# Side-chain replacements in a minibinder against RelE

Target, the addiction module toxin RelE from Bacteroidota: MPIFALKKIEAIIGKQEFFEIIIDGKSQYEDFCDKIKGNQQYNSELKTILSYMDLVANLQSLPEKRFKDITLAKETVKEYEFKSKNLRAYAFHIKKTGKLVAYWGFKNSQKKDIVKFRSIKKQYLQSLEK

Starting binder, 69 residues: QLSRRELRRLAARFLAELRRRFPDGRLDANGDGRISAEELDRFAIRYFSRDNPVRAIRILRVVREMWRQ

Here is the predicted structure of the unmutated complex.
Amino acid sequence: MPIFALKKIEAIIGKQEFFEIIIDGKSQYEDFCDKIKGNQQYNSELKTILSYMDLVANLQSLPEKRFKDITLAKETVKEYEFKSKNLRAYAFHIKKTGKLVAYWGFKNSQKKDIVKFRSIKKQYLQSLEK
Amino acid sequence: QLSRRELRRLAARFLAELRRRFPDGRLDANGDGRISAEELDRFAIRYFSRDNPVRAIRILRVVREMWRQ
């Protein structure tokens, strides 16, 4: 069982709180930032996705091409996808605190990334039962 | 950390530049379809491309507030 920690995303201030996930001491957000560090287009898109999260945190509407509910029919905990041209971020609703951003990836690997995202969600929720 | 006054100064500088490029744009926020809120965000993010994400988003929030005024 991985060890999970949450860190508030300081850039996002609103009615809904956004958190990044830390898995076994590794920040998923920071690791992704390092992966794209040398790419100006991707760094611009990262900021764009953060701006979408900030809008959602302040109860603003976005079109499905930017922010999509991807919750499977059987799931009671809502799942969301934030989109730019090339980047994706995946979040799920956490009780009384808002949204936990659990995975960052590229458009090209979207199907695999959603599977990984849902695995992290399952493990995190399971960790709360102990 | 930038103060609120410094953030407003940076946001004002960006908006002044945006107004020069698009004199009839979203500066008249009557929803005429010129510069949308999404386009404002994209222009601001590009203008502040050298700032780290936290600073960029903090400035962007001030840009949005001032744009409505």

The site on the target comprises helical residues Y29, Q40, S44, K47, T48, L50, S51, Y52, D54 and L55, together with loop residues A11, I12, I13, L62, P63 and R66. All structures and binding outcomes here are computed predictions, with no measurements behind them.

Each round alters the template, meaning the best design so far. Residues belong to the binder unless marked as the target's.

## Round 1

Carrying N52→Q, the binder is predicted to interact more weakly than the template. The replacement lengthens a loop amide by one methylene. Neither design has a reliable placement on the target, so contacts cannot explain the difference. The starting sequence remains the template.

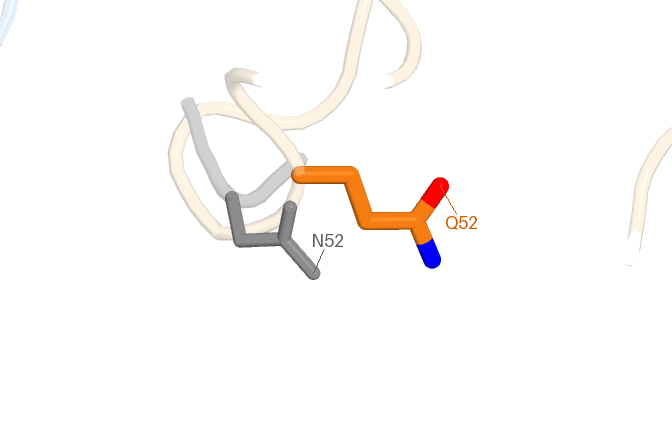
N52→Q, with no target residue near enough to draw; close-ups show old side chains in gray, new ones in orange and target residues in blue. In every panel, a dashed line is a polar contact in that particular model; the text goes by what most predictions agree on, which may be fewer bonds.

## Round 2

The A56→T variant shows much better predicted binding. The binder now takes up a defined position, with T56 in helix 3 resting against target K47. Threonine adds a methyl and a hydroxyl, which plausibly suit lysine's hydrocarbon stem and charged tip. This variant becomes the template.

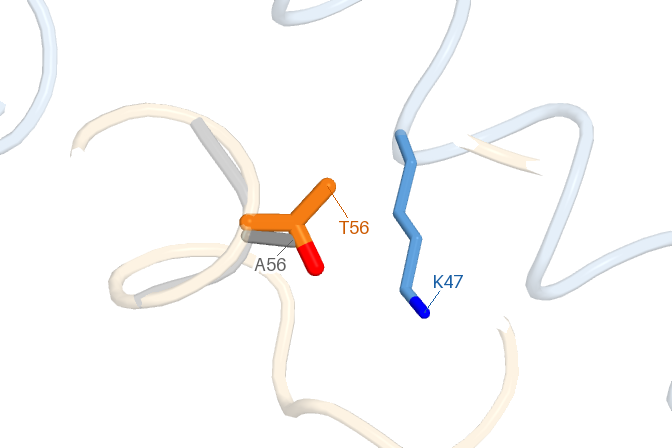
A56→T beside target K47.

## Round 3

The modeled complex suggests that I45→E, P53→Q and T56→W together greatly loosen binding. In the template, I45 in helix 2 lies against target K47 and T48, while P53 and T56 in helix 3 also touch that lysine. The variant has no dependable pose. Added charge, a lost proline ring or a bulky indole could each disturb this cluster, and none is carried forward.

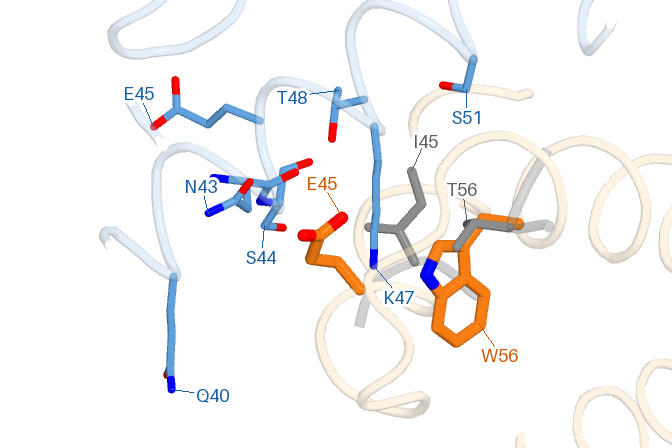
I45→E and T56→W, overlaid on the template's pose, near target S44, K47, T48 and S51.

## Round 4

Predicted affinity with E38→Q, F48→R and D51→P falls far below the template's. E38 in helix 2 had hydrogen-bonded to target Y52, touched target L62 and formed a salt bridge with target R66. Loop residues F48 and D51 had made backbone hydrogen bonds to target K47. Glutamine removes the charge, and proline may reshape the loop, but their effects cannot be separated. The binder's placement becomes uncertain, and the template stands.

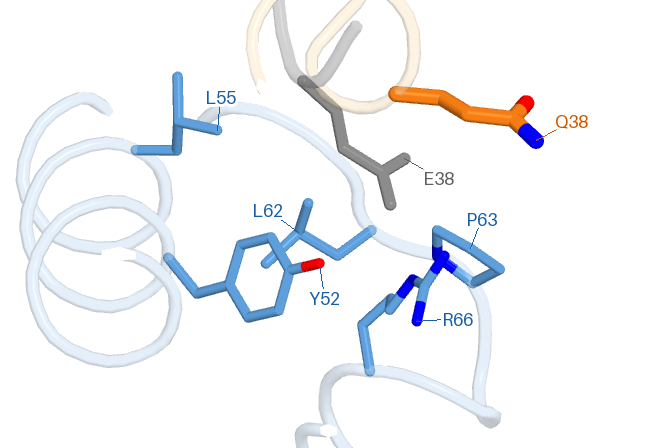
E38→Q, overlaid on the template's pose, near target Y52, L62, P63 and R66.

## Round 5

With I57→T, the computed interaction is far weaker than the template's. I57 in helix 3 sits against target A11, L50, S51 and D54, whereas the variant finds no convincing position. Threonine is smaller and polar, so it probably covers the nonpolar surface of target A11 and L50 poorly. Isoleucine is retained.

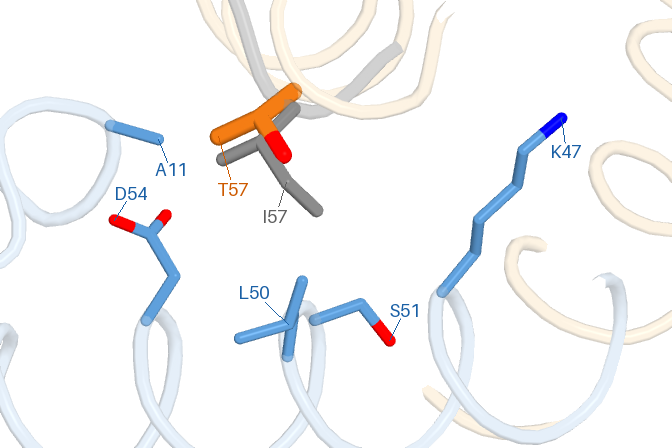
I57→T, overlaid on the template's pose, near target A11, L50, S51 and D54.

## Round 6

The variant combining A37→P, I45→V and L60→V shows better predicted binding. In helix 2, P37 keeps alanine's contact with target L55, and V45 keeps isoleucine's with target K47 and T48. In helix 3, L60 had grazed target S51, while V60 makes no lasting contact.

The gains appear elsewhere. D41 now hydrogen-bonds to target S51 and touches target L55, and R64 hydrogen-bonds to the backbone of target S51. Smaller side chains may let the helices settle closer, although no single replacement can be credited. All three enter the template.

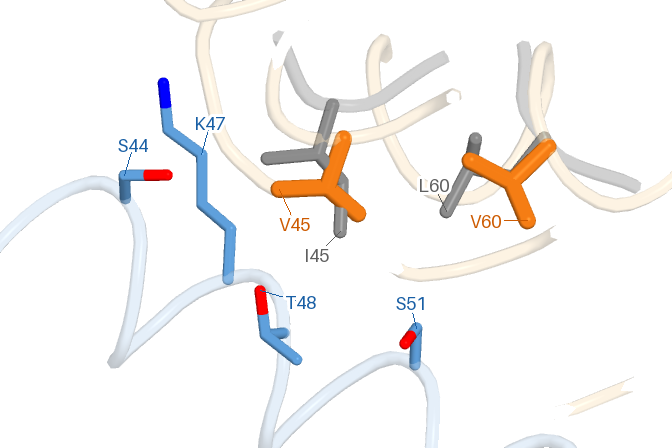
I45→V and L60→V near target S44, K47, T48 and S51.

## Round 7

Modeling suggests that E38→F, R42→Y and I57→V together loosen binding sharply, leaving no reliable pose. Tyrosine removes the positive charge of R42, in helix 2, from beside target R66. However, phenylalanine cannot reproduce the salt bridge from E38 to that arginine or its hydrogen bond to target Y52, and valine offers less surface to target A11 and L50. Either loss might contribute. The template is unchanged.

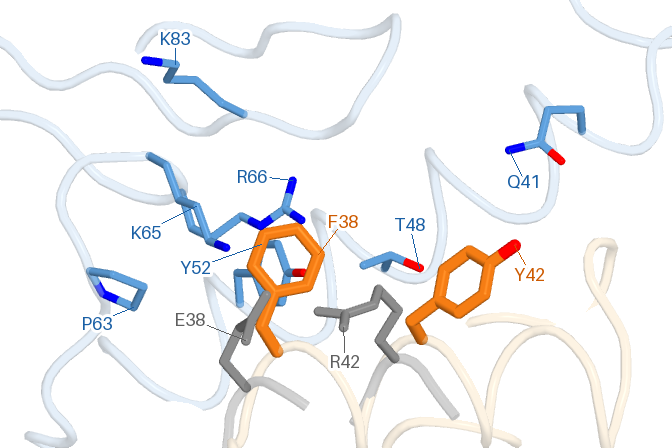
E38→F and R42→Y, overlaid on the template's pose, near target T48, Y52, P63 and R66.

## Round 8

For F48→H, D51→S and R64→N, expected affinity declines steeply from the template's. In the loop, F48 had only brushed target K47, and D51 had bonded to it through the backbone. R64 in helix 3 had formed a salt bridge with target D54, hydrogen-bonded to the backbone of target S51 and leaned on target L55. The variant cannot be placed with confidence, and this round does not single out a cause. All three are discarded.

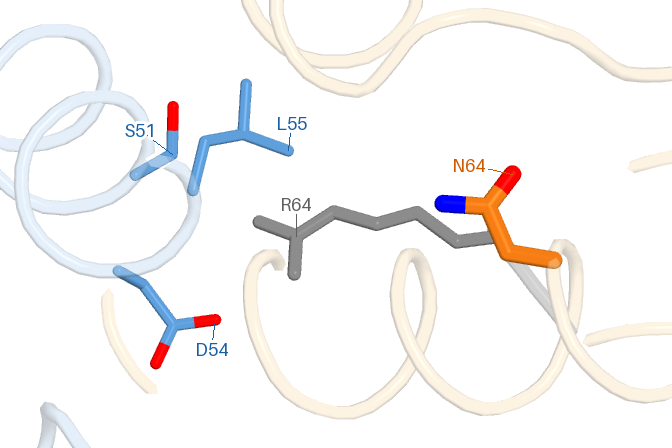
R64→N, overlaid on the template's pose, near target S51, D54 and L55.

## Round 9

Carrying L27→S, A29→S and R46→K, the binder is predicted to interact more strongly than the template. Loop positions 27 and 29 make no persistent target contact before or after, and position 46 in helix 2 only skims target S44 with either side chain. Target K47 nevertheless gains hydrogen bonds from T56 and from the backbone of F48. The effect seems indirect and cannot be assigned to one replacement. The set is carried forward.

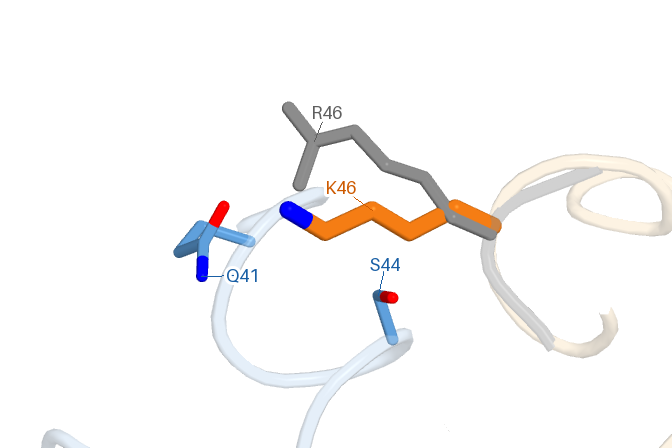
R46→K near target Q41 and S44.

## Round 10

The R64→N variant shows far poorer predicted binding and no settled pose. Asparagine can form hydrogen bonds, but it lacks the charge that pairs with target D54 and probably the reach to meet target S51 and L55. This replacement alone could account for round 8, leaving the two loop changes there unresolved. The template keeps R64.

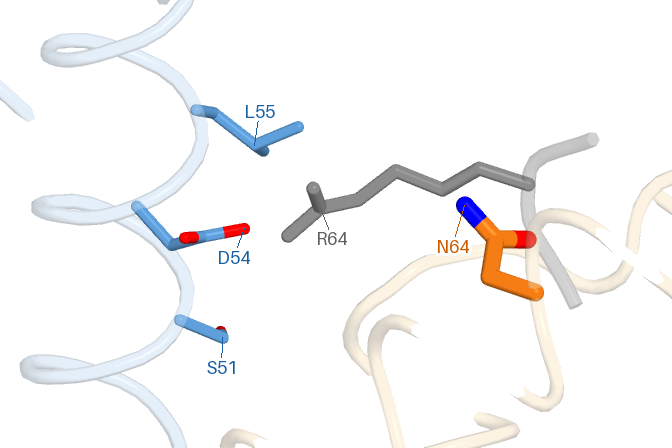
R64→N near target S51, D54 and L55.

## Round 11

The modeled complex suggests that R50→K leaves binding about the same. R50, in the loop, has no steady contact with the target, and lysine makes only a marginal one with target K47. Exchanging one long, positive side chain for another at the periphery apparently matters little. The template is retained.

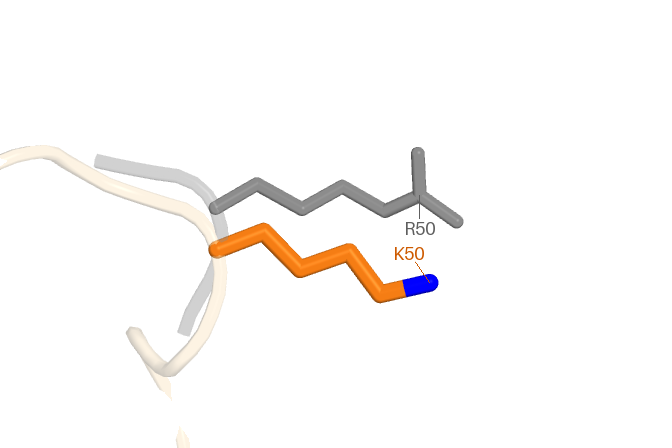
R50→K, with no target residue near enough to draw.

## Round 12

Predicted affinity with R64→S drops far below the template's. The arginine's contacts with target S51, D54 and L55 again give way to an uncertain placement. Two short, neutral, polar side chains now give the same result, suggesting that this position needs length, positive charge or both. Serine is not adopted.

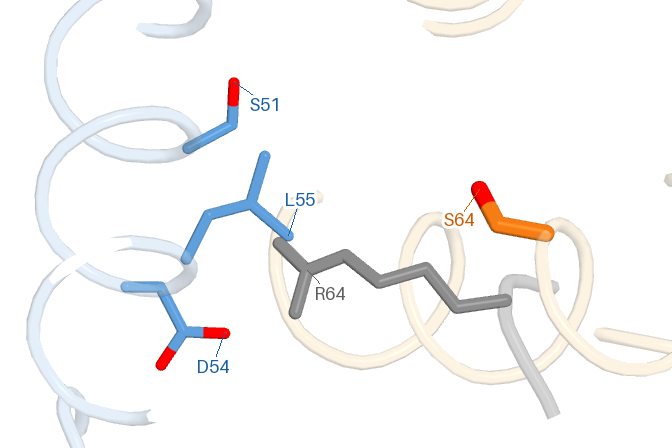
R64→S near target S51, D54 and L55.

## Round 13

With E38→S, the binder forms a much weaker modeled interaction than the template. Serine still touches target Y52 but loses the hydrogen bond to it, the contacts with target L62 and P63, and the salt bridge with target R66. It appears too short to span this patch and has no charge to offer the arginine. E38 stays.

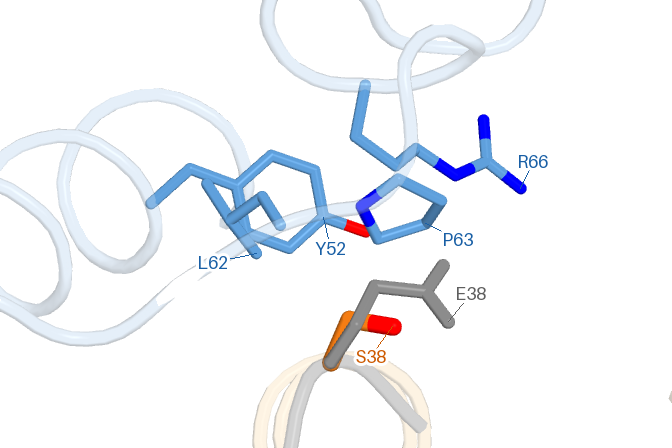
E38→S near target Y52, L62, P63 and R66.

## Round 14

The P37→E variant shows poorer predicted binding. Proline lightly touches target L55, and glutamate does likewise while also grazing target Q60. Elsewhere, D41 loses contact with target L55, V45 with target T48, and the F48 backbone no longer bonds to target K47. These scattered losses suggest that proline, near the start of helix 2, helps position the helix. It is kept.

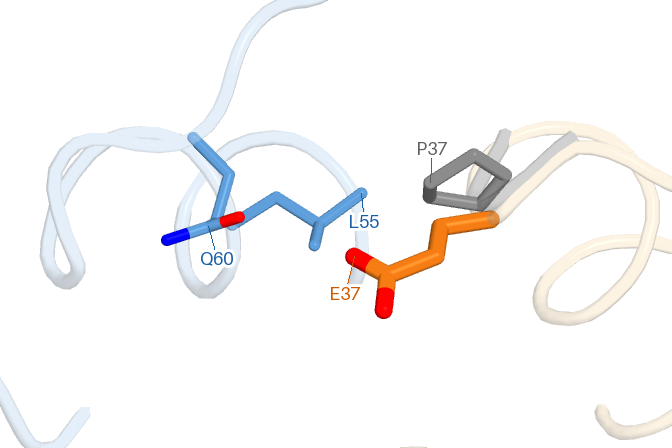
P37→E near target L55 and Q60.

## Round 15

Modeling suggests that V45→F greatly loosens binding. Valine fits against target K47 and T48, as isoleucine did earlier, but with phenylalanine the binder has no trustworthy pose. The space likely accepts a branched aliphatic side chain and is too tight for an aromatic ring. The template keeps V45.

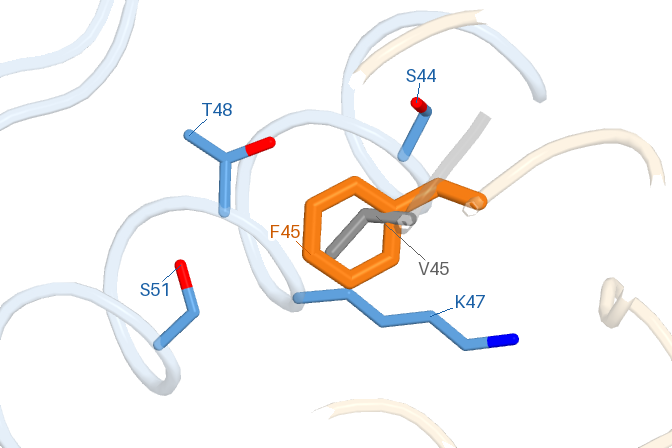
V45→F near target S44, K47, T48 and S51.

## Round 16

For R42→E, S49→A and I57→V, expected affinity declines from the template's. E42 turns a like-charge encounter with target R66 into a salt bridge and hydrogen-bonds to target Y52. However, E38 loses both of those interactions and its contact with target L62, so the new acid seems to displace the existing one as their partner. In the loop, A49 preserves the backbone hydrogen bond to target K47. V57 still touches target A11, L50 and D54 but no longer reaches target S51. The cost cannot be apportioned, and the template stands.

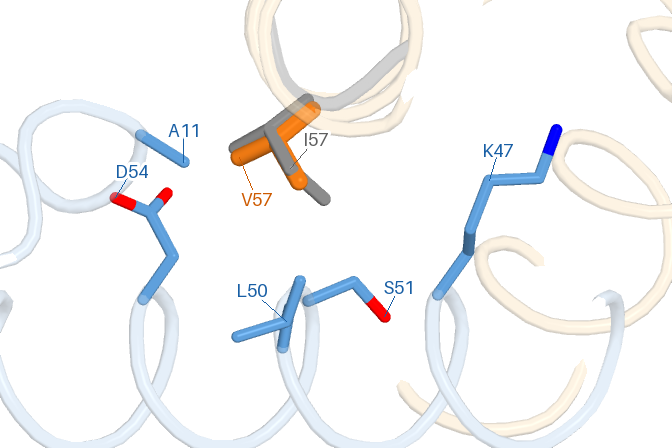
I57→V near target A11, L50, S51 and D54.

## Round 17

Carrying E38→R, the binder is predicted to interact far more weakly than the template. Arginine still lies against target Y52, L62, P63 and R66, but the hydrogen bond is gone and the salt bridge becomes a meeting of like charges. R64 gains packing against target D54, while V45 loses it against target T48. Together with round 13, this suggests that filling the patch is insufficient without a negative charge. E38 is retained.

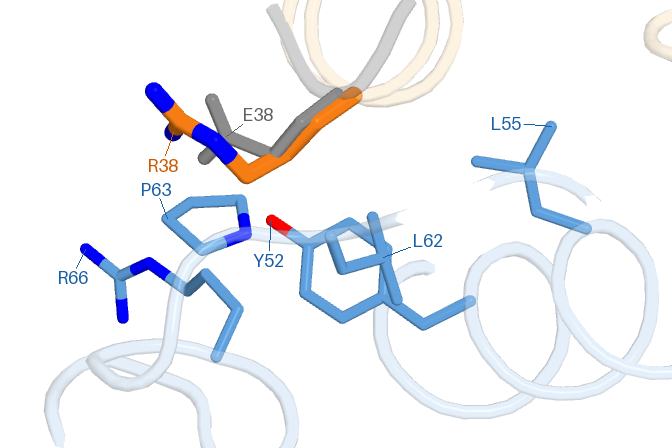
E38→R near target Y52, L62, P63 and R66.

## Round 18

The I57→L variant shows better predicted binding. Leucine touches the same target residues as isoleucine, namely A11, L50, S51 and D54, and P53 gains a contact with target L50. Leucine keeps the nonpolar bulk that threonine and valine reduce, while branching farther from the backbone, which may seat helix 3 more snugly. This variant becomes the template.

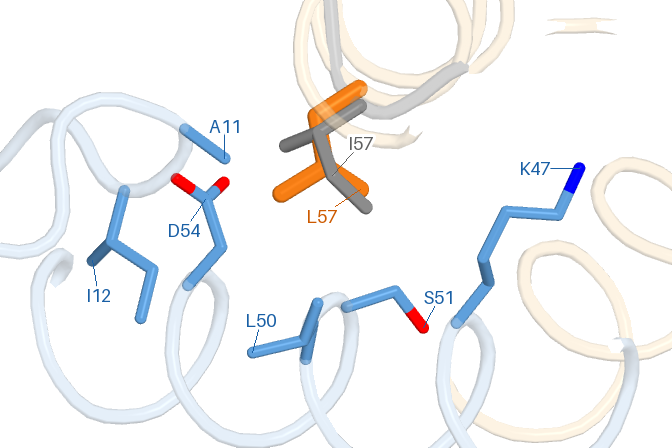
I57→L near target A11, L50, S51 and D54.

## What the target favors

The best design overall is that of round 18: QLSRRELRRLAARFLAELRRRFPDGRSDSNGDGRISPEELDRFAVKYFSRDNPVRTLRIVRVVREMWRQ

It carries L27→S, A29→S, A37→P, I45→V, R46→K, A56→T, I57→L and L60→V. Its modeled interface is confident, and its predicted binding is far better than that of the starting sequence.

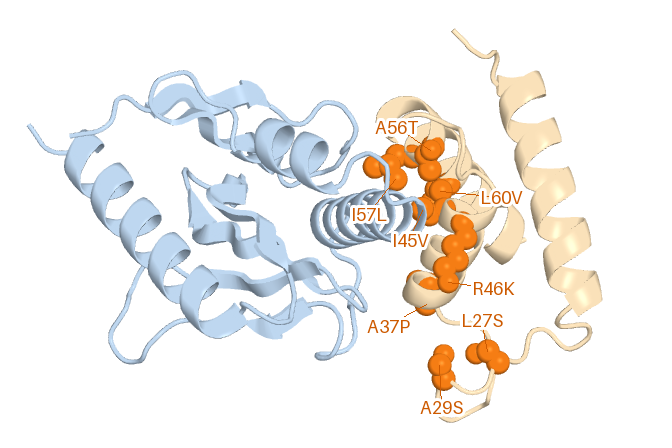
The whole final complex, with the target in pale blue, the binder in pale orange and side chains that differ from the start as orange spheres.

The predictions favor complementary charges on either side of the site. Glutamate at 38 pairs with target R66 while lying against target Y52, L62 and P63. Arginine at 64 pairs with target D54 and reaches target S51 and L55. R61 also bridges to target D54, and D41 hydrogen-bonds to target S51, although neither is varied here.

Between these charges, the models favor close-fitting side chains: leucine at 57 against target A11 and L50, a compact aliphatic residue such as valine at 45, and threonine at 56. Target K47 is a hub, receiving hydrogen bonds from T56 and the loop backbone at 48, 49 and 51, and packing from V45 and P53. Proline is preferred to glutamate at 37, while position 50 accepts either arginine or lysine.

The predictions argue against a short or positive side chain at 38, a short neutral one at 64, a bulky aromatic at 45 and a small polar one at 57. A second acid at 42 also warrants caution, since it may compete with E38 for the same target residues.